A nanobody against a Phycisphaerales nucleotidyltransferase domain

The target, from a nucleotidyltransferase domain-containing protein of a Phycisphaerales bacterium: MHPLIAEKLGQIQALCRRHAVARLWLIGSGAEGSSFDPSRSDVDFVVEFLPEAMSMPRHPYFDLLAEFERLLGRKVDLISESAIENRYFRRAVESTKVAVYAAA

The starting nanobody, numbered sequentially like the target: QVQLVESGGGLVQAGGSLRLSCVVSGSVFNINYMGWYRQAPGKQRELVAAIFIDGIPFYVDSVKGRFTISKDNAKKTVYLQMNSLKPEDTADYFCNLRLLREGRSEVWGQGTQVTVSS

Co-folded model of the target and the binder:
């Protein structure tokens, strides 16, 4: 995990709690660390929401995305875990996947 | 090779209804979500509603309770039912696909104009 992301881990986890996140994983260069370029790299997450996200006044996906971009000062790609259908893409995700948050 | 074609826009009086349709042509895989955006003259394009692959909808506050997003997978079509229309809903409406990573890419339609007269 790249230090830029690691130093904000507590704030990332707090955002997850507020937005009904069940699990969050960091993937790609941010998770790998050594290939991450602080001047240009996006941050990539895979997200799974708790069932109660469906009962919120609005689904938290876009609010969470905006908060992550504000917190990290860069573009964020927030990938819904349920949308990963392609086995080759899933395999690529699993190869870099680092757990960041899990709801109790 | 993926194209989105919107239809259903037009002129309607305040309080009226319109149903927008977006037909997806071509082969597309790994969809994160499908959405409707709008752009009024002199304004930035803004998200209106989205529907995730599992059918869960999202609405911005200004349209919640008035607009309904839905999809028909067999017809490869996304709908936006717009009820209780207001003059401030006047805009070009665009259909969008947000694809999963591997070239974090979007596909946009050409847009359909909605005009709500007072």
């Amino acid at each position: 995990m790249h230090p830029l992301i690691a130093e904000k881990l507590g704030q990332i986890q707090a955002l997850c709690r507020r937005h009904a996140v069940a699990r969050l994983w960091l993937i790609g260069s941010g998770a790998e660390g050594s290939s991450f370029d602080p001047s240009r790299s996006d941050v990539d997450f895979v997200v799974e929401f708790l069932p109660e996200a469906m009962s919120m006044p609005r689904h938290p996906y876009f609010d969470l995305l905006a908060e992550f971009e504000r917190l990290l000062g860069r573009k964020v790609d927030l990938i819904s875990e349920s949308a990963i259908e392609n086995r080759y893409f899933r395999r690529a995700v699993e190869s870099t996947k680092v757990a960041v948050y899990a709801a109790a | 090779q993926v194209q989105l074609v919107e239809s259903g826009g037009g002129l309607v009086q305040a309080g009226g209804s319109l149903r927008l349709s977006c037909v997806v042509s071509g082969s597309v895989f790994n969809i994160n979500y499908m959405g409707w955006y709008r752009q009024a003259p002199g304004k930035q394009r803004e998200l209106v509603a989205a529907i995730f692959i599992d059918g869960i909808p999202f609405y911005v506050d200004s349209v919640k309770g008035r607009f309904t997003i839905s999809k028909d997978n067999a017809k490869k079509t996304v709908y936006l039912q717009m009820n209780s229309l207001k003059p401030e809903d006047t805009a070009d409406y665009f259909c969008n696909l947000r694809l999963l990573r591997e070239g974090r890419s979007e596909v946009w339609g050409q847009g359909t104009q909605v005009t709500v007269s007072s």

Every structure and binding effect described here, however plausible, is computed rather than measured.

The first trial makes I31V/A50L in the nanobody. I31, in CDR1, grazes the target's A83, and A50, in CDR2, packs against the target's F62. The variant ranks worse, so the starting sequence remains the working design. No reliable pose emerges, but leucine may be too large for the space beside F62.

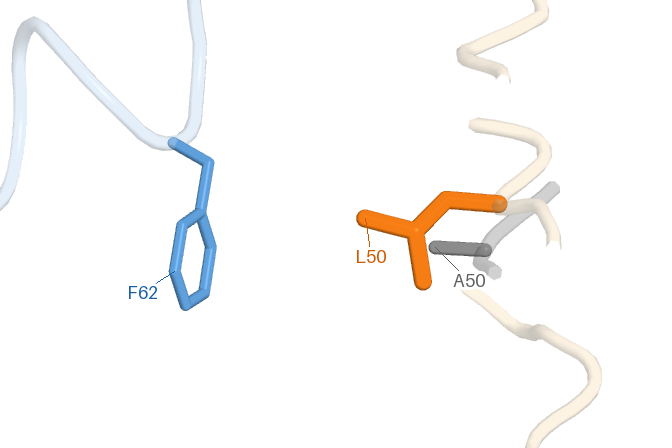
A50L beside the target's F62, with the old side chain gray, the new one orange and the target blue, as in all the close-ups. Dashes in these pictures mark polar contacts in a single prediction; some don't hold up in repeat predictions, and the text doesn't count them.

D54I/I56Y alters CDR2, where D54 lies just within reach of the target's S82 and I56 rests on its M54 and H59. Predicted binding is reduced, and the pair is dropped. The pose is uncertain, so crowding by the tyrosine is only one possible cause.

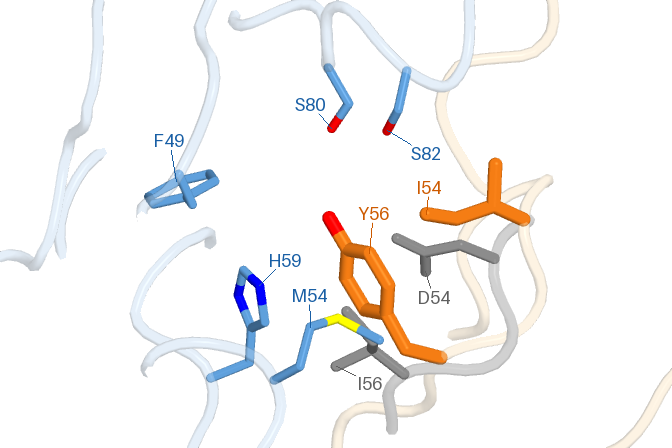
I56Y and D54I, with the target's M54, H59, S80 and S82.

Next comes N32Q/L100A. N32 hydrogen-bonds to the target's Y61 and S80 side chains and its L78 and S80 backbone, while L100, in CDR3, packs against its I79, A83, I84 and F89. The variant is superior by the score and becomes the working design. Q32 keeps the bonds to S80 and packs on I79 and A83, while A100 retains only A83. The nanobody gains backbone bonds from N30 to the target's E85 and N86, and from P57 to its H59, though R104 loses a salt bridge to the target's E69. Removing bulk may let the loops settle differently, but neither mutation is tested alone.

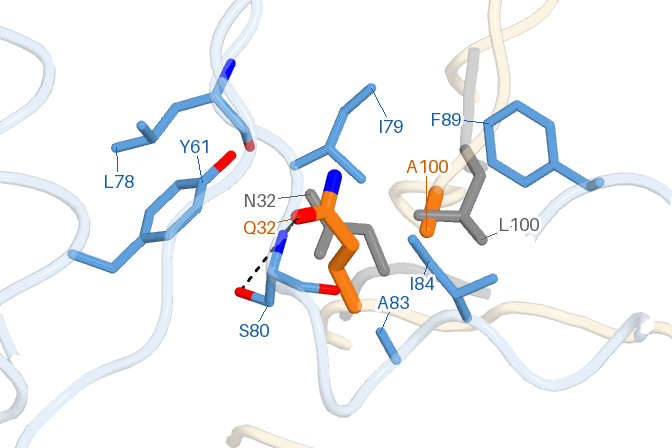
N32Q and L100A, with the target's Y61, I79, S80, A83 and F89.

Q32Y/F58L/R98Y/A100Y touches all three loops. Q32 bonds to the target's S80, F58 packs on its R58 and F62, R98 forms a salt bridge with its D77, and A100 meets its A83. This combination ranks far worse and is discarded. With no dependable pose, the added bulk, the lost charge pair and the missing ring at 58 all remain suspects.

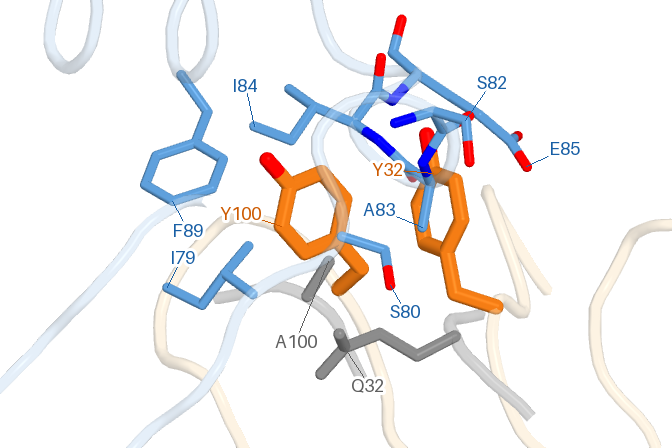
Q32Y and A100Y laid onto the earlier design's pose, near the target's I79, S80, A83 and F89.

In N30I/D54T, the outgoing N30 hydrogen-bonds to the backbone of the target's E85 and N86, and D54 skims its M54 and H59. Predicted binding is sharply reduced, and neither mutation is kept. The model finds no convincing pose. An isoleucine side chain cannot form hydrogen bonds, which may account for part of the loss.

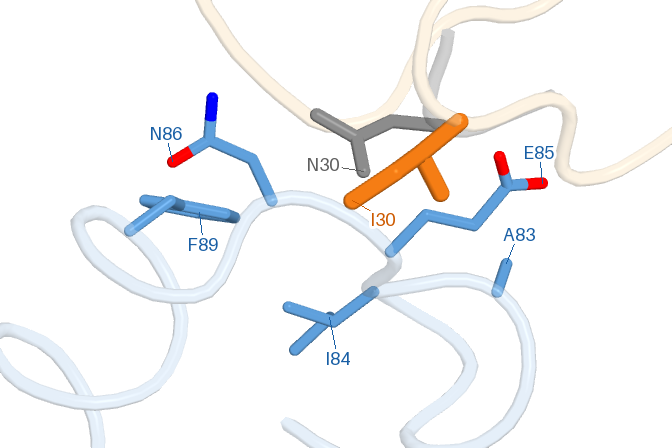
N30I laid onto the earlier design's pose, near the target's E85 and N86.

A50Q/Y59E replaces the alanine against the target's F62 and a tyrosine that makes a backbone hydrogen bond with its R58. The variant is far inferior by the score and is set aside. Its pose is unresolved, but as with leucine, a larger residue at 50 may not fit.

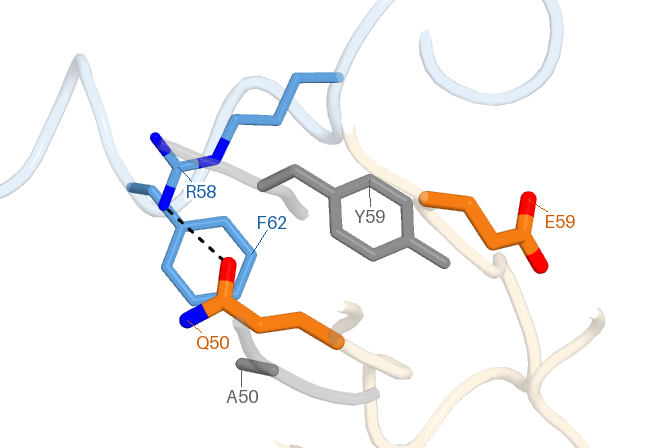
A50Q and Y59E, with the target's R58 and F62.

N30D/G103R changes the asparagine bonded to the target's E85 and N86 backbone, along with a CDR3 glycine that has no lasting contact. Predicted binding is improved, and both mutations enter the working design. D30 preserves the backbone bonds despite lying near the like charge of E85, and R103 only brushes the target's D77. A carboxylate is a good acceptor for backbone NH groups, which may outweigh the repulsion, though R103 could also contribute.

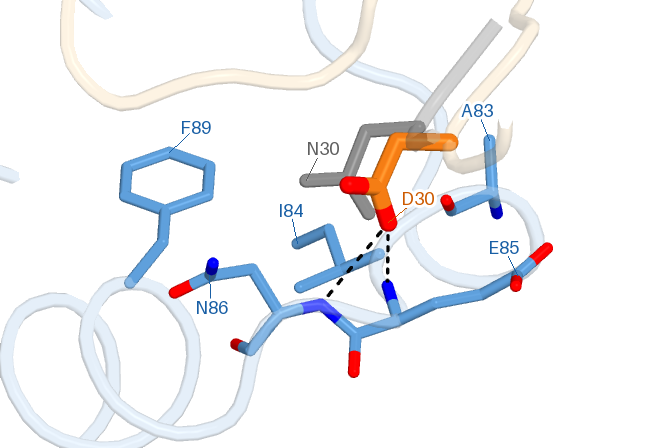
N30D, with the target's I84, E85 and N86.

Y33F/F52R acts on aromatic residues: Y33 packs on the target's Y61 and F62, and F52 on both of these and H59. The result ranks worse and is not retained. F33 keeps the packing, but R52 touches only F62, and the backbone bond from the nanobody's P57 to H59 disappears. Arginine probably fills this aromatic cluster less well than a flat ring does.

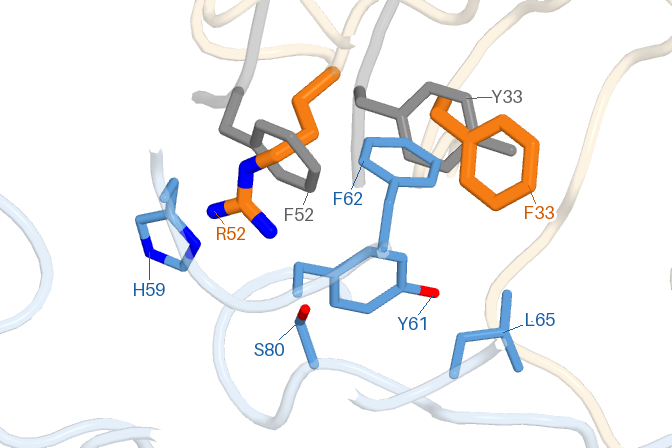
F52R and Y33F, with the target's H59, Y61 and F62.

The next trial is I53S/I56G/F58Y/E102P. I53 now has no stable contact, I56 rests on the target's M54 and H59, F58 on its R58 and F62, and E102 on its F89. The variant ranks far better, and all four mutations join the working design. S53 hydrogen-bonds to the target's S82 and packs on A83. Y58 adds a hydrogen bond to R58 and packing on H59, while P102 lies against I79 and F89. G56 makes little contact, but the nanobody's D54 now packs on M54 and bonds to H59. CDR2 seems to fit more closely, although the credit cannot be divided among the mutations.

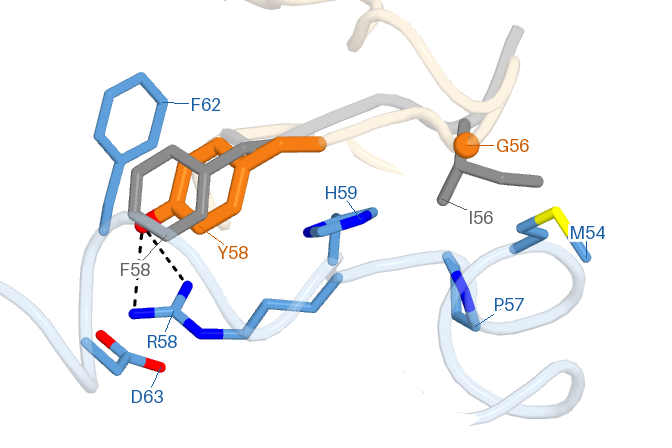
F58Y and I56G, with the target's M54, R58, H59 and F62.

Y58L/Y59K removes the tyrosine that engages the target's R58, H59 and F62, and its neighbor, now bonded backbone to backbone with the target's P57. Predicted binding is greatly reduced, so both tyrosines stay. L58 loses the hydrogen bond and the H59 contact, K59 hardly reaches P57, and the nanobody's A50 leaves F62. Leucine apparently cannot substitute for the ring and hydroxyl, though K59 may share the blame.

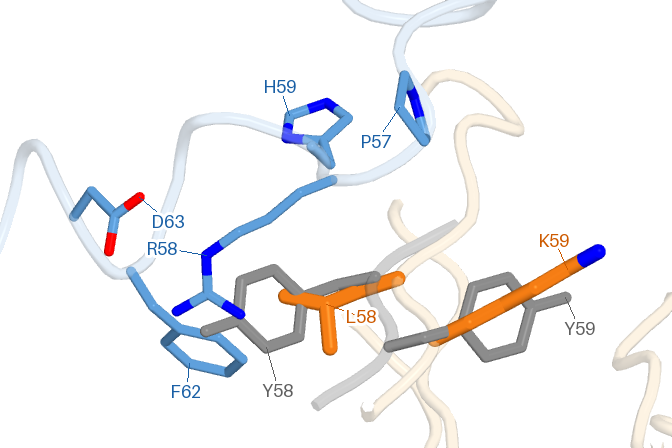
Y58L and Y59K, with the target's P57, R58, H59 and F62.

S53F/Y58E exchanges the residues that hydrogen-bond to the target's S82 and R58, respectively. By the score it is far inferior, and it is rejected. F53 keeps only the packing on the target's A83. E58 forms a salt bridge with R58 and still meets F62, but the nanobody's 54, 57 and 58 all lose hold of the target's H59. The new charge pair seems poor compensation.

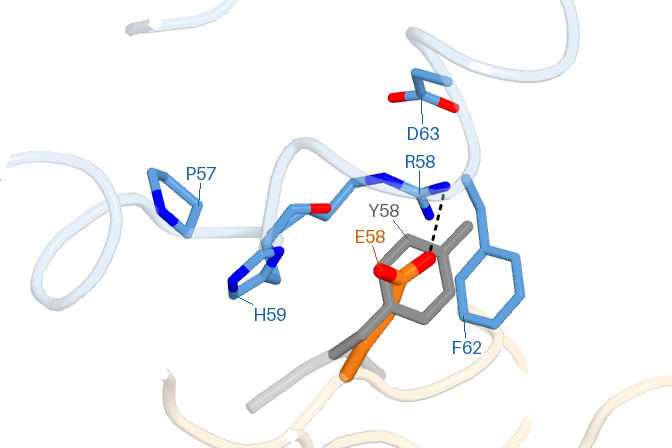
Y58E, with the target's R58, H59 and F62.

In Q32R/S53G/P57R/A100M, Q32 starts out against the target's Y61 and S80, S53 bonds to its S82, P57 bonds to its H59 backbone, and A100 lightly touches its I79, A83 and F89. The variant ranks far worse and goes no further. R32 trades S80 for a salt bridge with the target's D77, G53 loses its bond, and R57 keeps the backbone link. M100 restores the packing that leucine had, so filling that hydrophobic patch does not appear to offset the other changes.

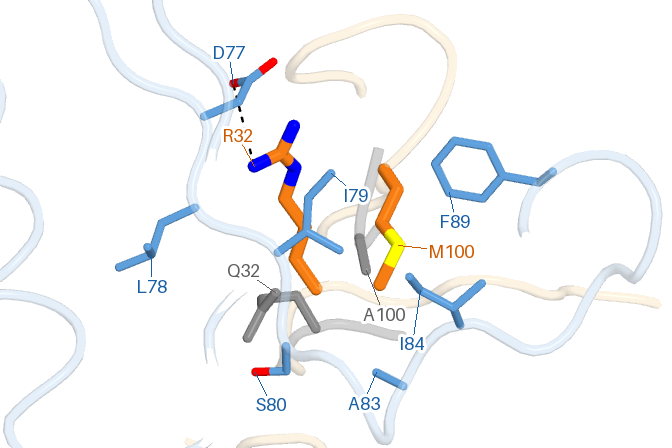
Q32R and A100M, with the target's D77, I79, S80, I84 and F89.

F29L/D54N/Y58K/R103K follows. F29 and R103 graze the target's E85 and D77, respectively, D54 engages its M54 and H59, and Y58 spans its R58, H59 and F62. Predicted binding is much reduced, leaving the working design as it was. L29 gains packing on the target's E85 and N86, and K103 a salt bridge with its D44. However, N54 loses the bond to H59, and K58 puts a positive charge beside R58, a likely source of repulsion.

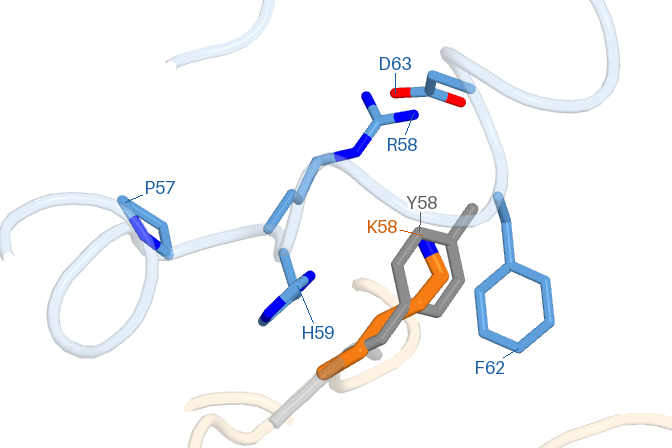
Y58K, with the target's R58, H59 and F62.

Q32G/P102A trims the glutamine that contacts the target's Y61 and S80 and the proline that lies on its I79 and F89. Predicted binding is essentially unchanged, and the working design stands. G32 only skims the target's A83, and A102 its D77. The contacts do not explain this tolerance, which suggests that neither original side chain is indispensable.

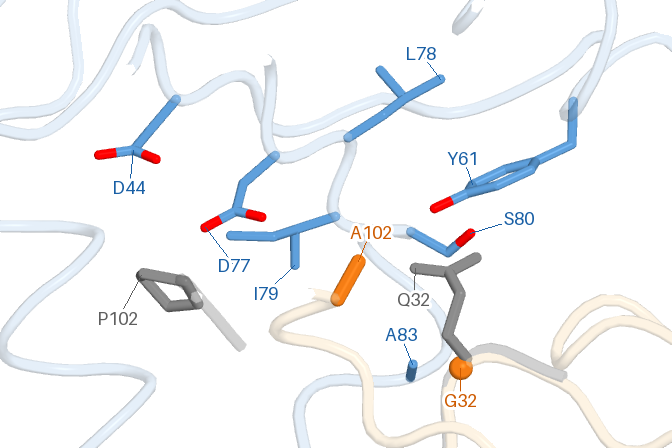
Q32G and P102A, with the target's Y61, D77, I79 and S80.

D30G/F52P replaces the aspartate bonded to the target's E85 and N86 backbone and the ring set against its H59, Y61 and F62. The variant is far inferior by the score and is abandoned. G30 retains only its own backbone bond to E85, and P52 no longer reaches Y61. The nanobody's S53 and Y59 also lose their bonds, so weakening these sites may loosen CDR2 more widely.

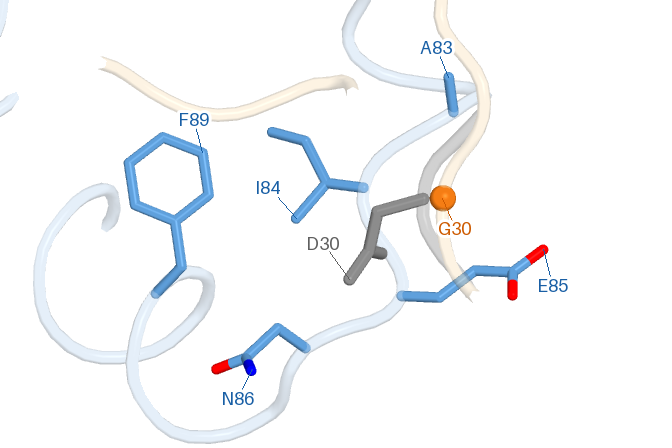
D30G, with the target's E85 and N86.

P57T/P102R exchanges prolines, the first bonded to the target's H59 backbone and the second packed on its I79 and F89. It ranks worse, and the prolines remain. T57 preserves the backbone bond, while R102 gives up I79 for a salt bridge with the target's D44. Elsewhere, S53 loses its bond to the target's S82. Since alanine was tolerated at 102, arginine's bulk or the change at 57 is a likelier cause than the loss of P102 itself.

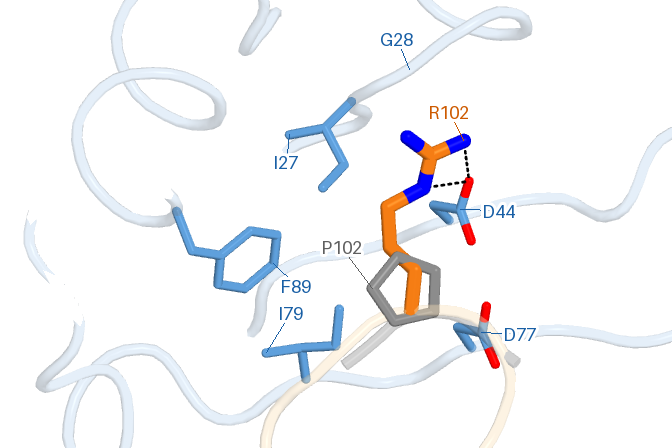
P102R, with the target's D44, I79 and F89.

Y33D/S53G/P57A/R104I alters the tyrosine on the target's Y61 and F62, the serine bonded to its S82, the proline bonded to its H59, and an arginine loosely near its E69, V76 and D77. Predicted binding is reduced, and none is adopted. D33 scarcely meets the rings, G53 loses contact, and A57 keeps the backbone bond. I104 gains packing on the target's D77 and I79, apparently too little to cover the losses.

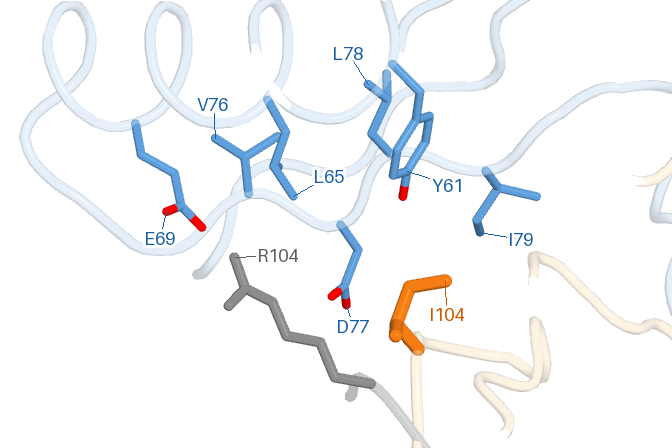
R104I, with the target's E69, V76, D77 and I79.

In F29I/I31L/G56I/Y58W, F29 and I31 lightly touch the target's E85 and A83, respectively, G56 brushes its M54 and H59, and Y58 bonds to its R58. The variant ranks worse and is not carried forward. I29 and I56 pack more fully, and L31 remains marginal. W58 covers the same residues as tyrosine but lacks the hydrogen bond, and S53 loses its bond to the target's S82. Extra packing seems not to replace these polar contacts.

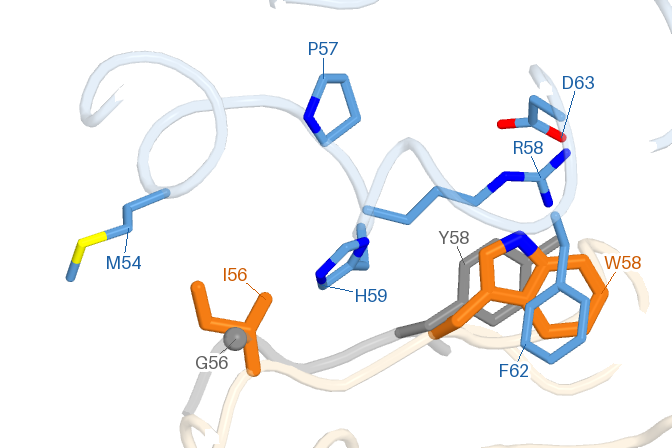
Y58W and G56I, with the target's M54, R58, H59 and F62.

The best design overall carries N30D/N32Q/I53S/I56G/F58Y/L100A/E102P/G103R. It ranks far better than the start, and its interface is predicted with confidence.

Its sequence: QVQLVESGGGLVQAGGSLRLSCVVSGSVFDIQYMGWYRQAPGKQRELVAAIFSDGGPYYVDSVKGRFTISKDNAKKTVYLQMNSLKPEDTADYFCNLRLARPRRSEVWGQGTQVTVSS

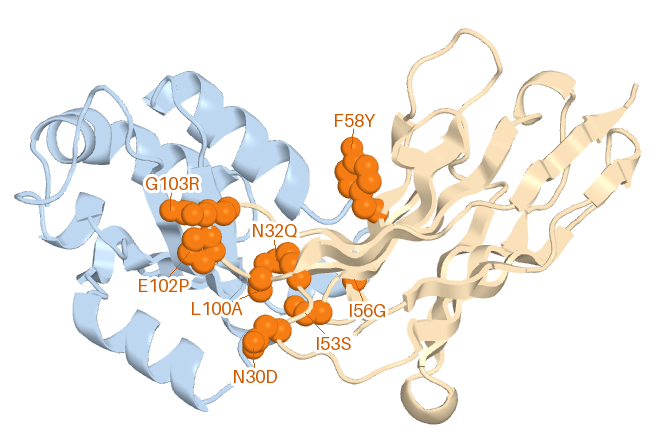
The final complex, with the target pale blue, the nanobody pale orange and the side chains that differ from the start as orange spheres.

The predictions favor a binder that surrounds the target's H59, Y61 and F62 with aromatic residues at 33, 52 and 58, leaving a small alanine at 50 and the framework's L47 against F62. Tyrosine is preferred at 58, where it both packs and hydrogen-bonds to the target's R58. Short polar side chains suit the surrounding sites: D30 for the target's E85 and N86 backbone, S53 for its S82 and D54 for its H59. The nanobody's 57 and 59 add backbone bonds, and small residues are favored at 56 and 100. Q32 and P102 make contacts but appear replaceable.

The predictions disfavor enlarging position 50, placing charged or aliphatic residues in the aromatic cluster, and giving up established hydrogen bonds for extra bulk or a new salt bridge. Because every trial combines mutations, these preferences are inferences from recurring patterns.